# Mutating a minibinder against a SnoaL-like domain-containing protein

Target, a SnoaL-like domain-containing protein: MSDQPTAEAPIDYDRLMQANLTQVFGEHDAEKRLAAITTLYAPDAVLNEPERTAKGHAEINDAVSELLATLPPDFAFRAQGPAMGHHGIGILRWGSGPRDGASVVDGMDIAHFQGGVIHSLTVFLIAKP

Starting binder: MDFLEYLAEQILELIIEIVDLLRNGRSPDDPGPSPEDRREALRKAFRRLRRAFRLFVLIYARQ

Structure prediction before any mutation:
Amino acid sequence: MSDQPTAEAPIDYDRLMQANLTQVFGEHDAEKRLAAITTLYAPDAVLNEPERTAKGHAEINDAVSELLATLPPDFAFRAQGPAMGHHGIGILRWGSGPRDGASVVDGMDIAHFQGGVIHSLTVFLIAKP
Amino acid sequence: MDFLEYLAEQILELIIEIVDLLRNGRSPDDPGPSPEDRREALRKAFRRLRRAFRLFVLIYARQ
């Protein structure tokens, strides 16, 4: 008889991908952001953006700092519905634009999860209709 | 501020930064960064320029 409990709890894709959007991509304080990255990302995780790839917590933190430096300070990222996921792959649609205005750039995050943490996150940009 | 205008300003500033880095040194009293630091600064500046330009094209093509 197996005496071992179920290996892993089901992945809460929406909670994890929403946390990534707000606590990593929405966090301008590099020290707070690094703490969130350490919790959400595997130590050797990869972030794939159209312009660069970043591997590991420190490089991912730098990549987000660089992204945020390119955007106006009043821009925010907002989820466009809950994330969906299965078989370790999650997807979240988001928009970005002025905090008090409409989204001007839409995007999509595709995350591969293993052990309840992000092992890779790939970002696609989507033009507004 | 219009996002396209913001991006245009970022692109201009990045082009100026790149030109300054390529000229190697700023003045007789400022020899500029080391060759390795200059290469890294150029990589970062070009990466930021590509991002700003991609966003500009993405938004402008829909105007």

Every structure and binding effect described here was computed, and none was measured.

## R47L+L55P

R47L+L55P was expected to hurt binding badly and was dropped. In the parent sequence, Arg47 formed a salt bridge with the target's Glu66, and Leu55 lay against its Val105. The mutant could not be placed reliably. Leucine has no charge to offer Glu66, and proline may have disrupted the binder's second helix.

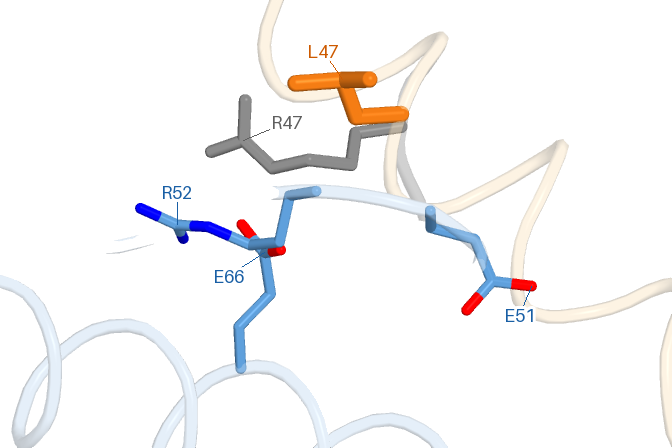
R47L laid onto the parent's pose near the target's Glu51, Arg52 and Glu66, with the old side chain gray, the new one orange and target residues blue. In every panel, a dashed line is a polar contact in that particular model; a bond that most other predictions lack is treated as absent in the text.

## R50K+A52S

R50K+A52S left predicted binding about the same, so the parent sequence stayed. Arg50 had hydrogen-bonded to the backbone of the target's Glu51, which lysine only brushed. Binder position 52 grazed the target's Thr70 as either alanine or serine. Both positions seemed peripheral.

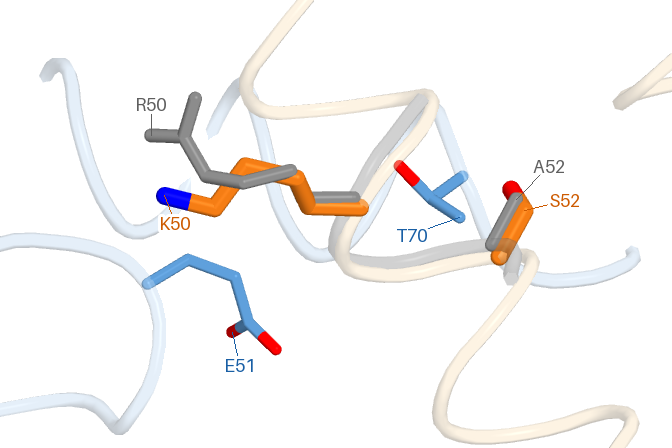
R50K+A52S with the target's Glu51 and Thr70.

## R47Q+R48K

R47Q+R48K was expected to hurt and was set aside. Gln47 traded the salt bridge for hydrogen bonds to the target's Glu66 and Arg52, while Lys48 lost arginine's contact with Glu66. Although Leu58 gained the target's Ile126, the weaker hold on that acidic side chain may have mattered more.

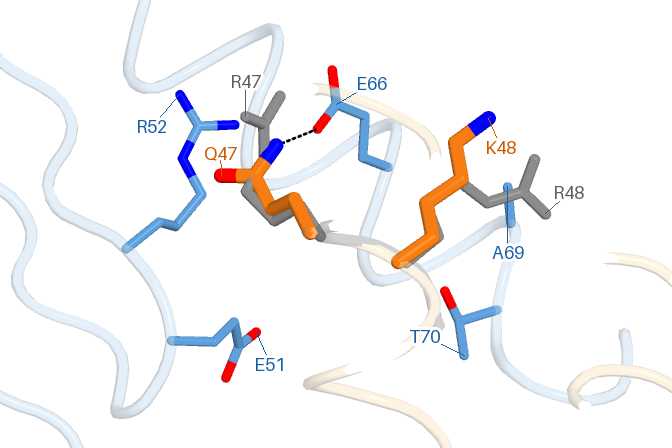
R47Q+R48K with the target's Glu51, Arg52, Glu66, Ala69 and Thr70.

## R54E+L58R

With R54E+L58R, the expected effect was again to hurt binding, and the mutant was discarded. Arg54 had paired with the target's Glu51, and Leu58 had rested on its Leu125 and Ala127. No dependable pose emerged. Plausibly, one mutation set acid against acid while the other pushed a charge onto a nonpolar patch.

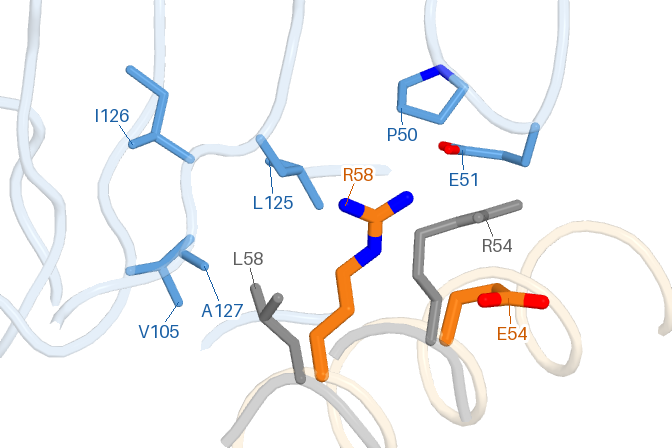
R54E+L58R with the target's Pro50, Glu51, Val105 and Leu125 to Ala127.

## R51I+L58F

R51I+L58F was expected to help, and it became the parent sequence. Ile51 gave up arginine's salt bridges to the target's Glu49 and Glu51, but kept packing against Glu51, Leu67 and Thr70 and added Glu66. The larger Phe58 covered the target's Ile126 as well as Leu125 and Ala127.

Elsewhere, Arg48 gained a hydrogen bond to the target's Thr70, and Leu55 came away from its Val105. Better nonpolar packing probably outweighed the lost charge pairs, though neither mutation was tested alone.

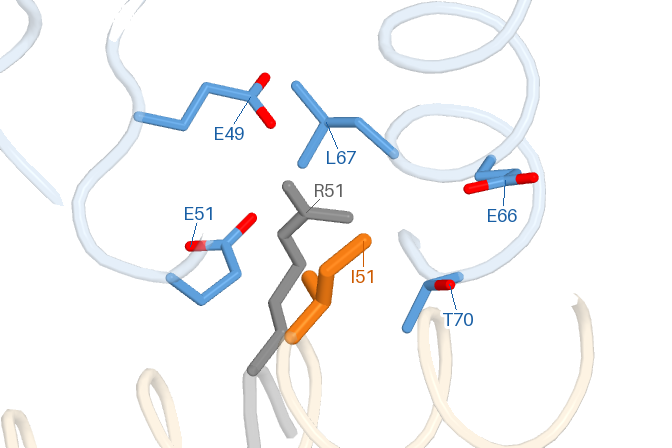
R51I with the target's Glu49, Glu51, Glu66, Leu67 and Thr70.

## F3A+R48N

F3A+R48N was expected to hurt severely and went no further. Phe3, on the binder's first helix, had nestled among the target's Leu71, Pro72, Phe75, Val104 and Val105. Arg48 had hydrogen-bonded to its Thr70 and the backbone of Ala69. Shortening both side chains may have loosened separate anchors at once, and the pose became uncertain.

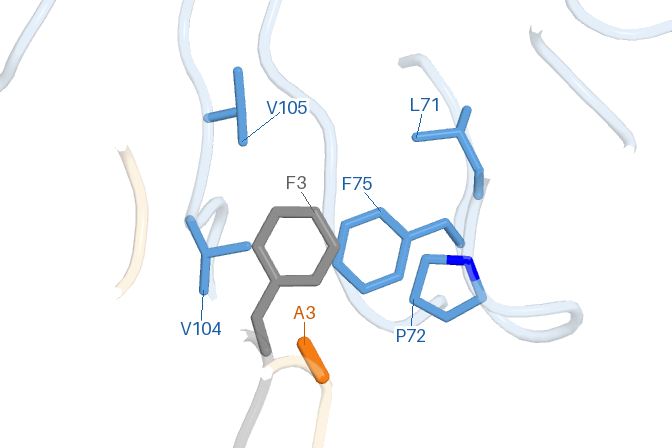
F3A with the target's Leu71, Pro72, Phe75, Val104 and Val105.

## R48T+R54P

R48T+R54P, too, was expected to hurt greatly and was rejected. Thr48 made no lasting contact, and binder position 54 moved from the target's Pro50 to its Glu51. The whole binder shifted, losing Arg47's salt bridge and Tyr6's hydrogen bond to the backbone of the target's Leu71. Proline lacks the amide hydrogen a helix needs, which could explain such distant effects.

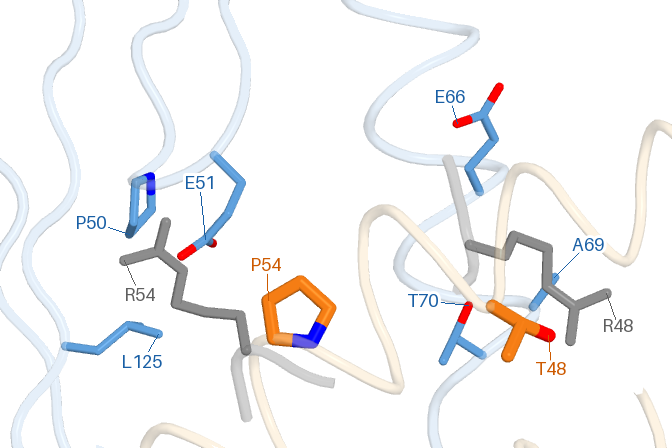
R48T+R54P with the target's Pro50, Glu51, Glu66, Ala69, Thr70 and Leu125.

## R50N+R62H

For R50N+R62H, little change in binding was expected, and the parent sequence was retained. Asn50 stayed against the target's Glu51 and added a hydrogen bond to its backbone. His62 lay on the target's Ala127, as arginine had. Neither position appeared to need arginine.

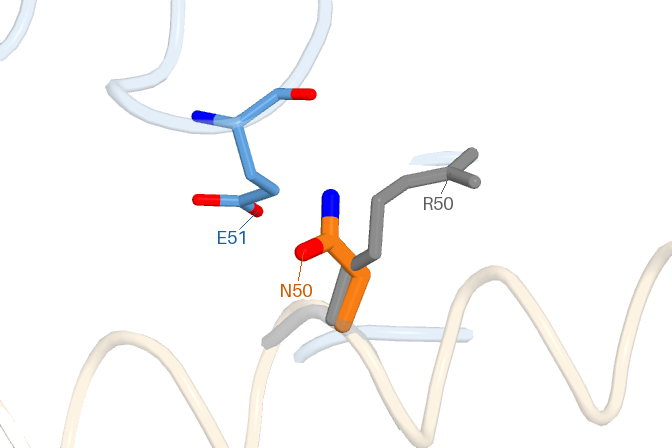
R50N beside the target's Glu51.

## Y6H+R47F

Y6H+R47F was expected to hurt, so it was not kept. His6 still touched the target's Leu71 and Pro72, but the backbone hydrogen bond moved from Leu71 to Thr70. Phe47 leaned on the target's Glu51, Arg52 and Glu66 without a salt bridge. Losing that charge pair was a recurring suspect, though the smaller ring at position 6 may have contributed.

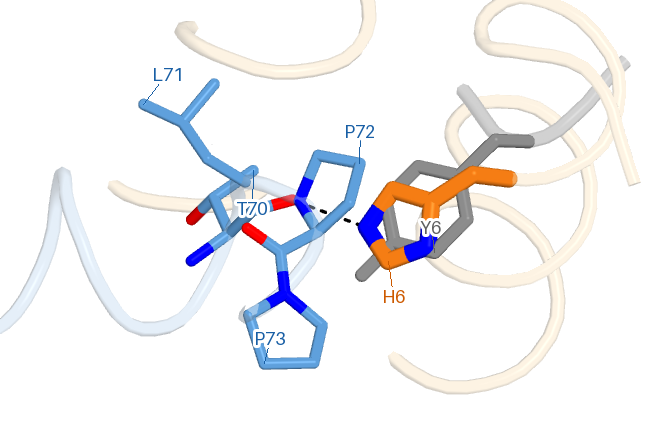
Y6H with the target's Thr70, Leu71, Pro72 and Pro73.

## Y6W+R48N

Y6W+R48N was expected to hurt heavily and was abandoned. With no trustworthy pose, the explanation rested on the old contacts. Tryptophan is bulkier than tyrosine and lacks its hydroxyl, so it may have fitted poorly against the target's Leu71 and Pro72. Asn48 was probably too short to reproduce arginine's hydrogen bonds.

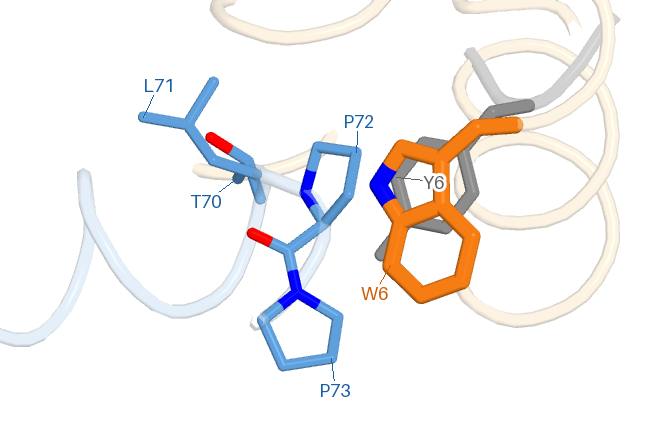
Y6W with the target's Thr70, Leu71, Pro72 and Pro73.

## R48S+R54M+F58Y+R62Q

R48S+R54M+F58Y+R62Q was expected to make little difference and was not adopted. Ser48 lost arginine's hydrogen bonds and only skimmed the target's Thr70. Met54, however, reached beyond the target's Pro50 to Glu51 and Leu125. Tyr58 hydrogen-bonded to the target backbone at Asp106 and Ile126, and Gln62 did so at Lys128. Gains and losses may have cancelled; in this combination, Arg48 was dispensable.

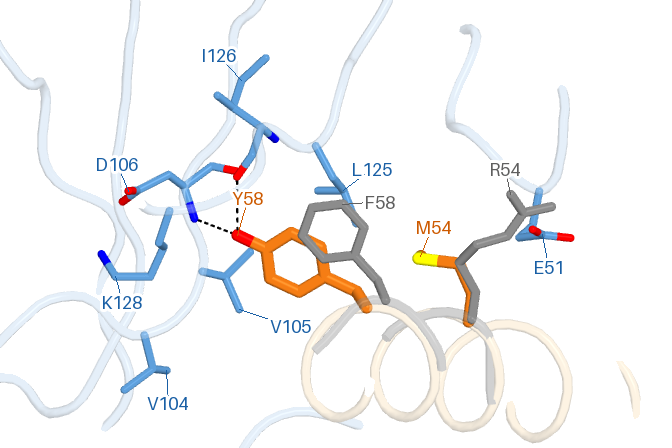
R54M+F58Y with the target's Glu51, Val104 to Asp106, Leu125, Ile126 and Lys128.

## F3V+F58Y

Predicted binding held roughly level with F3V+F58Y, and the parent sequence stood. Val3 kept the target's Phe75 and reached Pro98, but lost the rest of phenylalanine's pocket. Tyr6 also lost its backbone hydrogen bond. Tyr58 again bonded to the target backbone at Asp106 and Ile126, perhaps making up the difference.

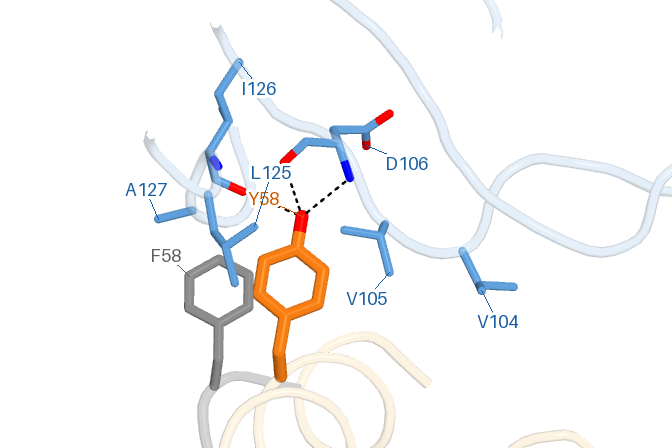
F58Y with the target's Val104 to Asp106 and Leu125 to Ala127.

## F3R+Y6H+K44R+I51M

F3R+Y6H+K44R+I51M was expected to hurt sharply and was dropped. It yielded no reliable pose. Arginine in Phe3's nonpolar pocket was a likely cause, but the mutant also altered Tyr6's contact with the target's Leu71 and Ile51's with its Leu67. Lys44 had scarcely reached the target's Glu66.

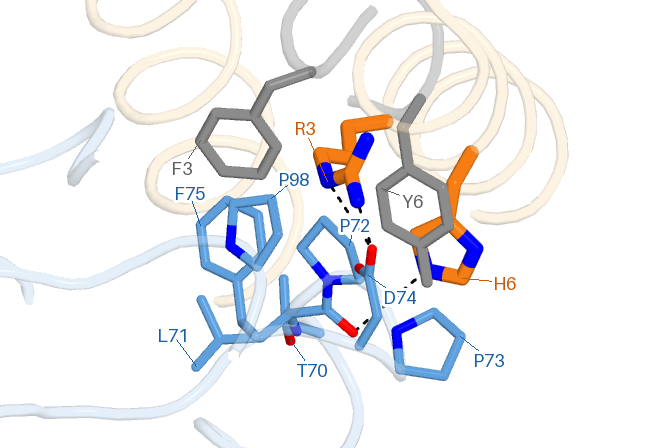
F3R+Y6H with the target's Thr70 to Phe75 and Pro98.

## R54K+R62K

R54K+R62K was expected neither to help nor to hurt, and was passed over. Lys54 only grazed the target's Pro50, where arginine had packed, and Lys62 kept the contact with its Ala127. Arg50 slipped off the target's Glu51. These conservative swaps preserved charge, and the lost packing apparently mattered little.

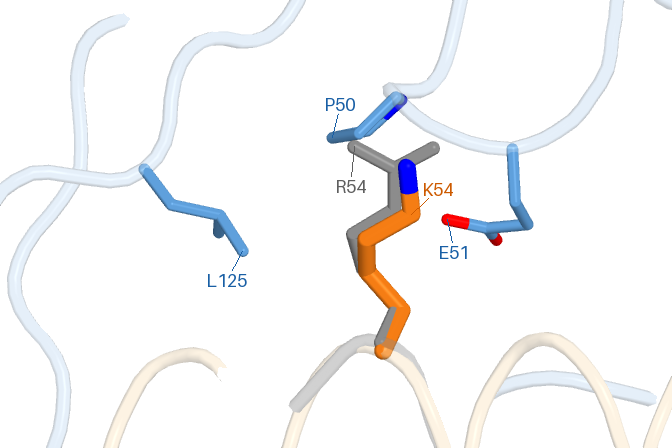
R54K with the target's Pro50, Glu51 and Leu125.

## F3Y+R48E

F3Y+R48E was expected to hurt a great deal and was discarded. Its placement on the target was uncertain. Tyrosine brought a hydroxyl to Phe3's nonpolar site, while Glu48 put a negative charge where arginine had lain against the target's Glu66. Repulsion was plausible, but the two effects could not be separated.

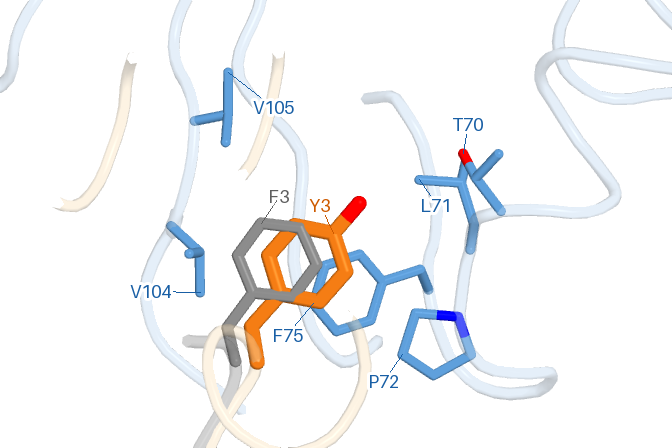
F3Y with the target's Thr70 to Pro72, Phe75, Val104 and Val105.

## R43G+K44R

R43G+K44R was expected to help and was carried forward as the parent sequence. Binder position 43 had no persistent target contact before or after, and Arg44 brushed the target's Glu66 much as lysine had. The contacts did not explain the gain.

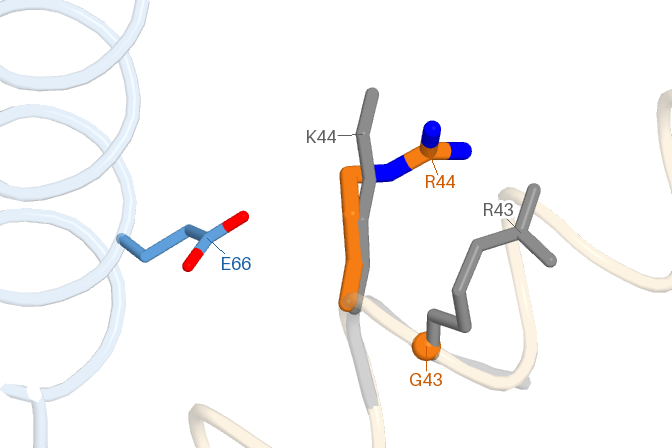
R43G+K44R near the target's Glu66.

## F3Y+Q10K

The expectation for F3Y+Q10K was that it would hurt, and it was left behind. Tyr3 hydrogen-bonded to the target's Asp74 and reached Gly97 and Pro98, but left Leu71 and Val105. Tyr6 lost its bond to the target's Leu71 backbone. Position 10 stayed marginal, just touching the target's Ala69 and Thr70. The new hydroxyl may have drawn the ring out of its preferred seat.

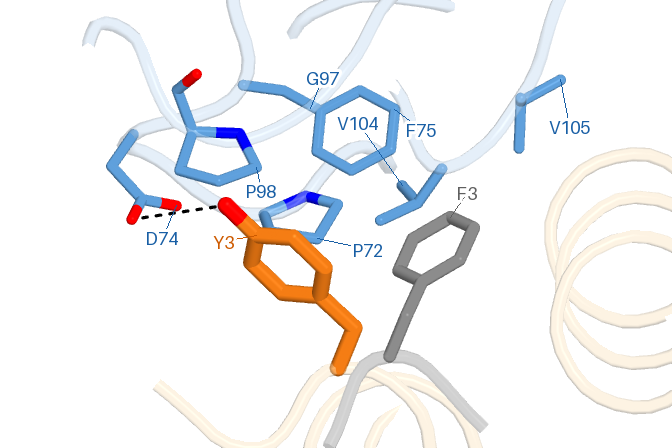
F3Y with the target's Pro72, Asp74, Phe75, Gly97, Pro98, Val104 and Val105.

## R54W+L55V

No real change was expected from R54W+L55V, so the parent sequence remained. Arg54 had rested on the target's Glu51, and tryptophan spread onto Pro50 and Leu125 too. Val55 only skimmed the target's Leu125, whereas leucine had also brushed Leu71. Broader contact did not translate into better predicted binding.

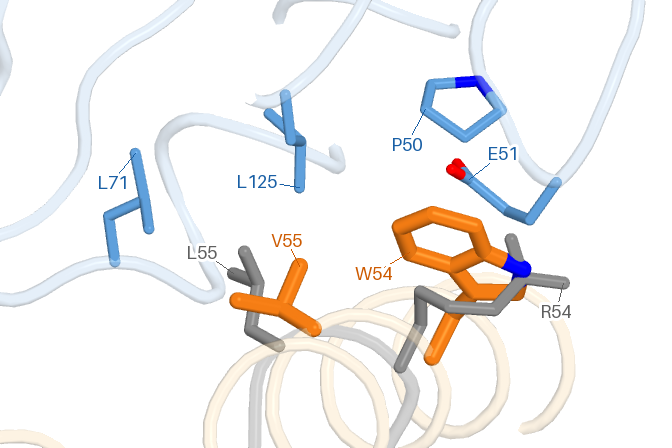
R54W+L55V with the target's Pro50, Glu51, Leu71 and Leu125.

## D29R+D30Y+P31A+R62Q

D29R+D30Y+P31A+R62Q was expected to help, and it became the parent sequence. Binder loop positions 29 to 31 made no sustained target contact in either form. Gln62 stayed on the target's Ala127 and added a hydrogen bond to the Lys128 backbone, while Ile59 lost touch with the target's Val105. That bond may have contributed, but it had also appeared in a neutral mutant, and an indirect effect of the loop remained possible.

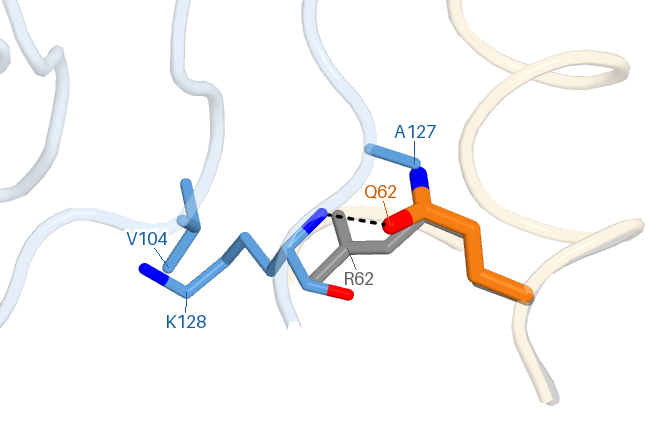
R62Q with the target's Val104, Ala127 and Lys128.

## What the target wanted from a binder

The best design combined R51I+L58F, R43G+K44R and D29R+D30Y+P31A+R62Q. It had a confidently modelled interface and was predicted to bind far better than the starting binder.

Final binder: MDFLEYLAEQILELIIEIVDLLRNGRSPRYAGPSPEDRREALGRAFRRLRIAFRLFVFIYAQQ

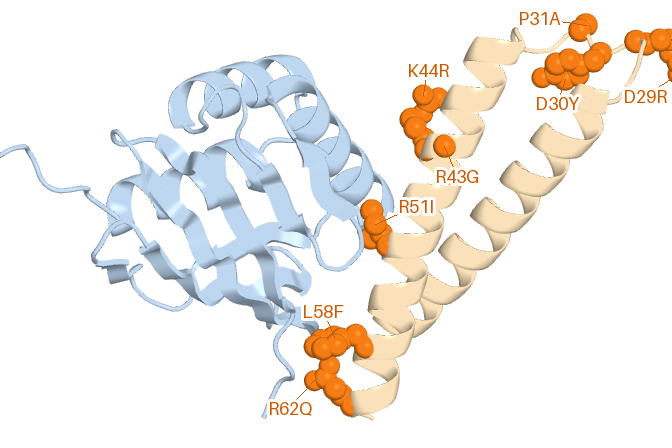
The final complex, with the target pale blue, the binder pale orange and side chains that differ from the start as orange spheres.

The predictions favored nonpolar side chains at the main packing sites: Phe3 in the pocket around the target's Phe75 and Val104, Ile51 against its Leu67 and Thr70, and Phe58 across its Leu125 to Ala127. Tyrosine also seemed acceptable at position 58.

Among the polar contacts, they favored Tyr6 bonding to the target's Leu71 backbone and Arg47 pairing with its Glu66. Arg48 usefully reached the target's Ala69 and Thr70, though serine was tolerated alongside other mutations. Gln62 offered a bond to the target's Lys128 backbone, while binder positions 50, 54 and 62 all accepted varied side chains.

The predictions argued against proline in the second helix, acidic residues facing the target's Glu51 or Glu66, charges on the nonpolar patches, and replacing Tyr6 or Arg47. Because mutations always came in groups, these preferences remained inferences from the combinations tried.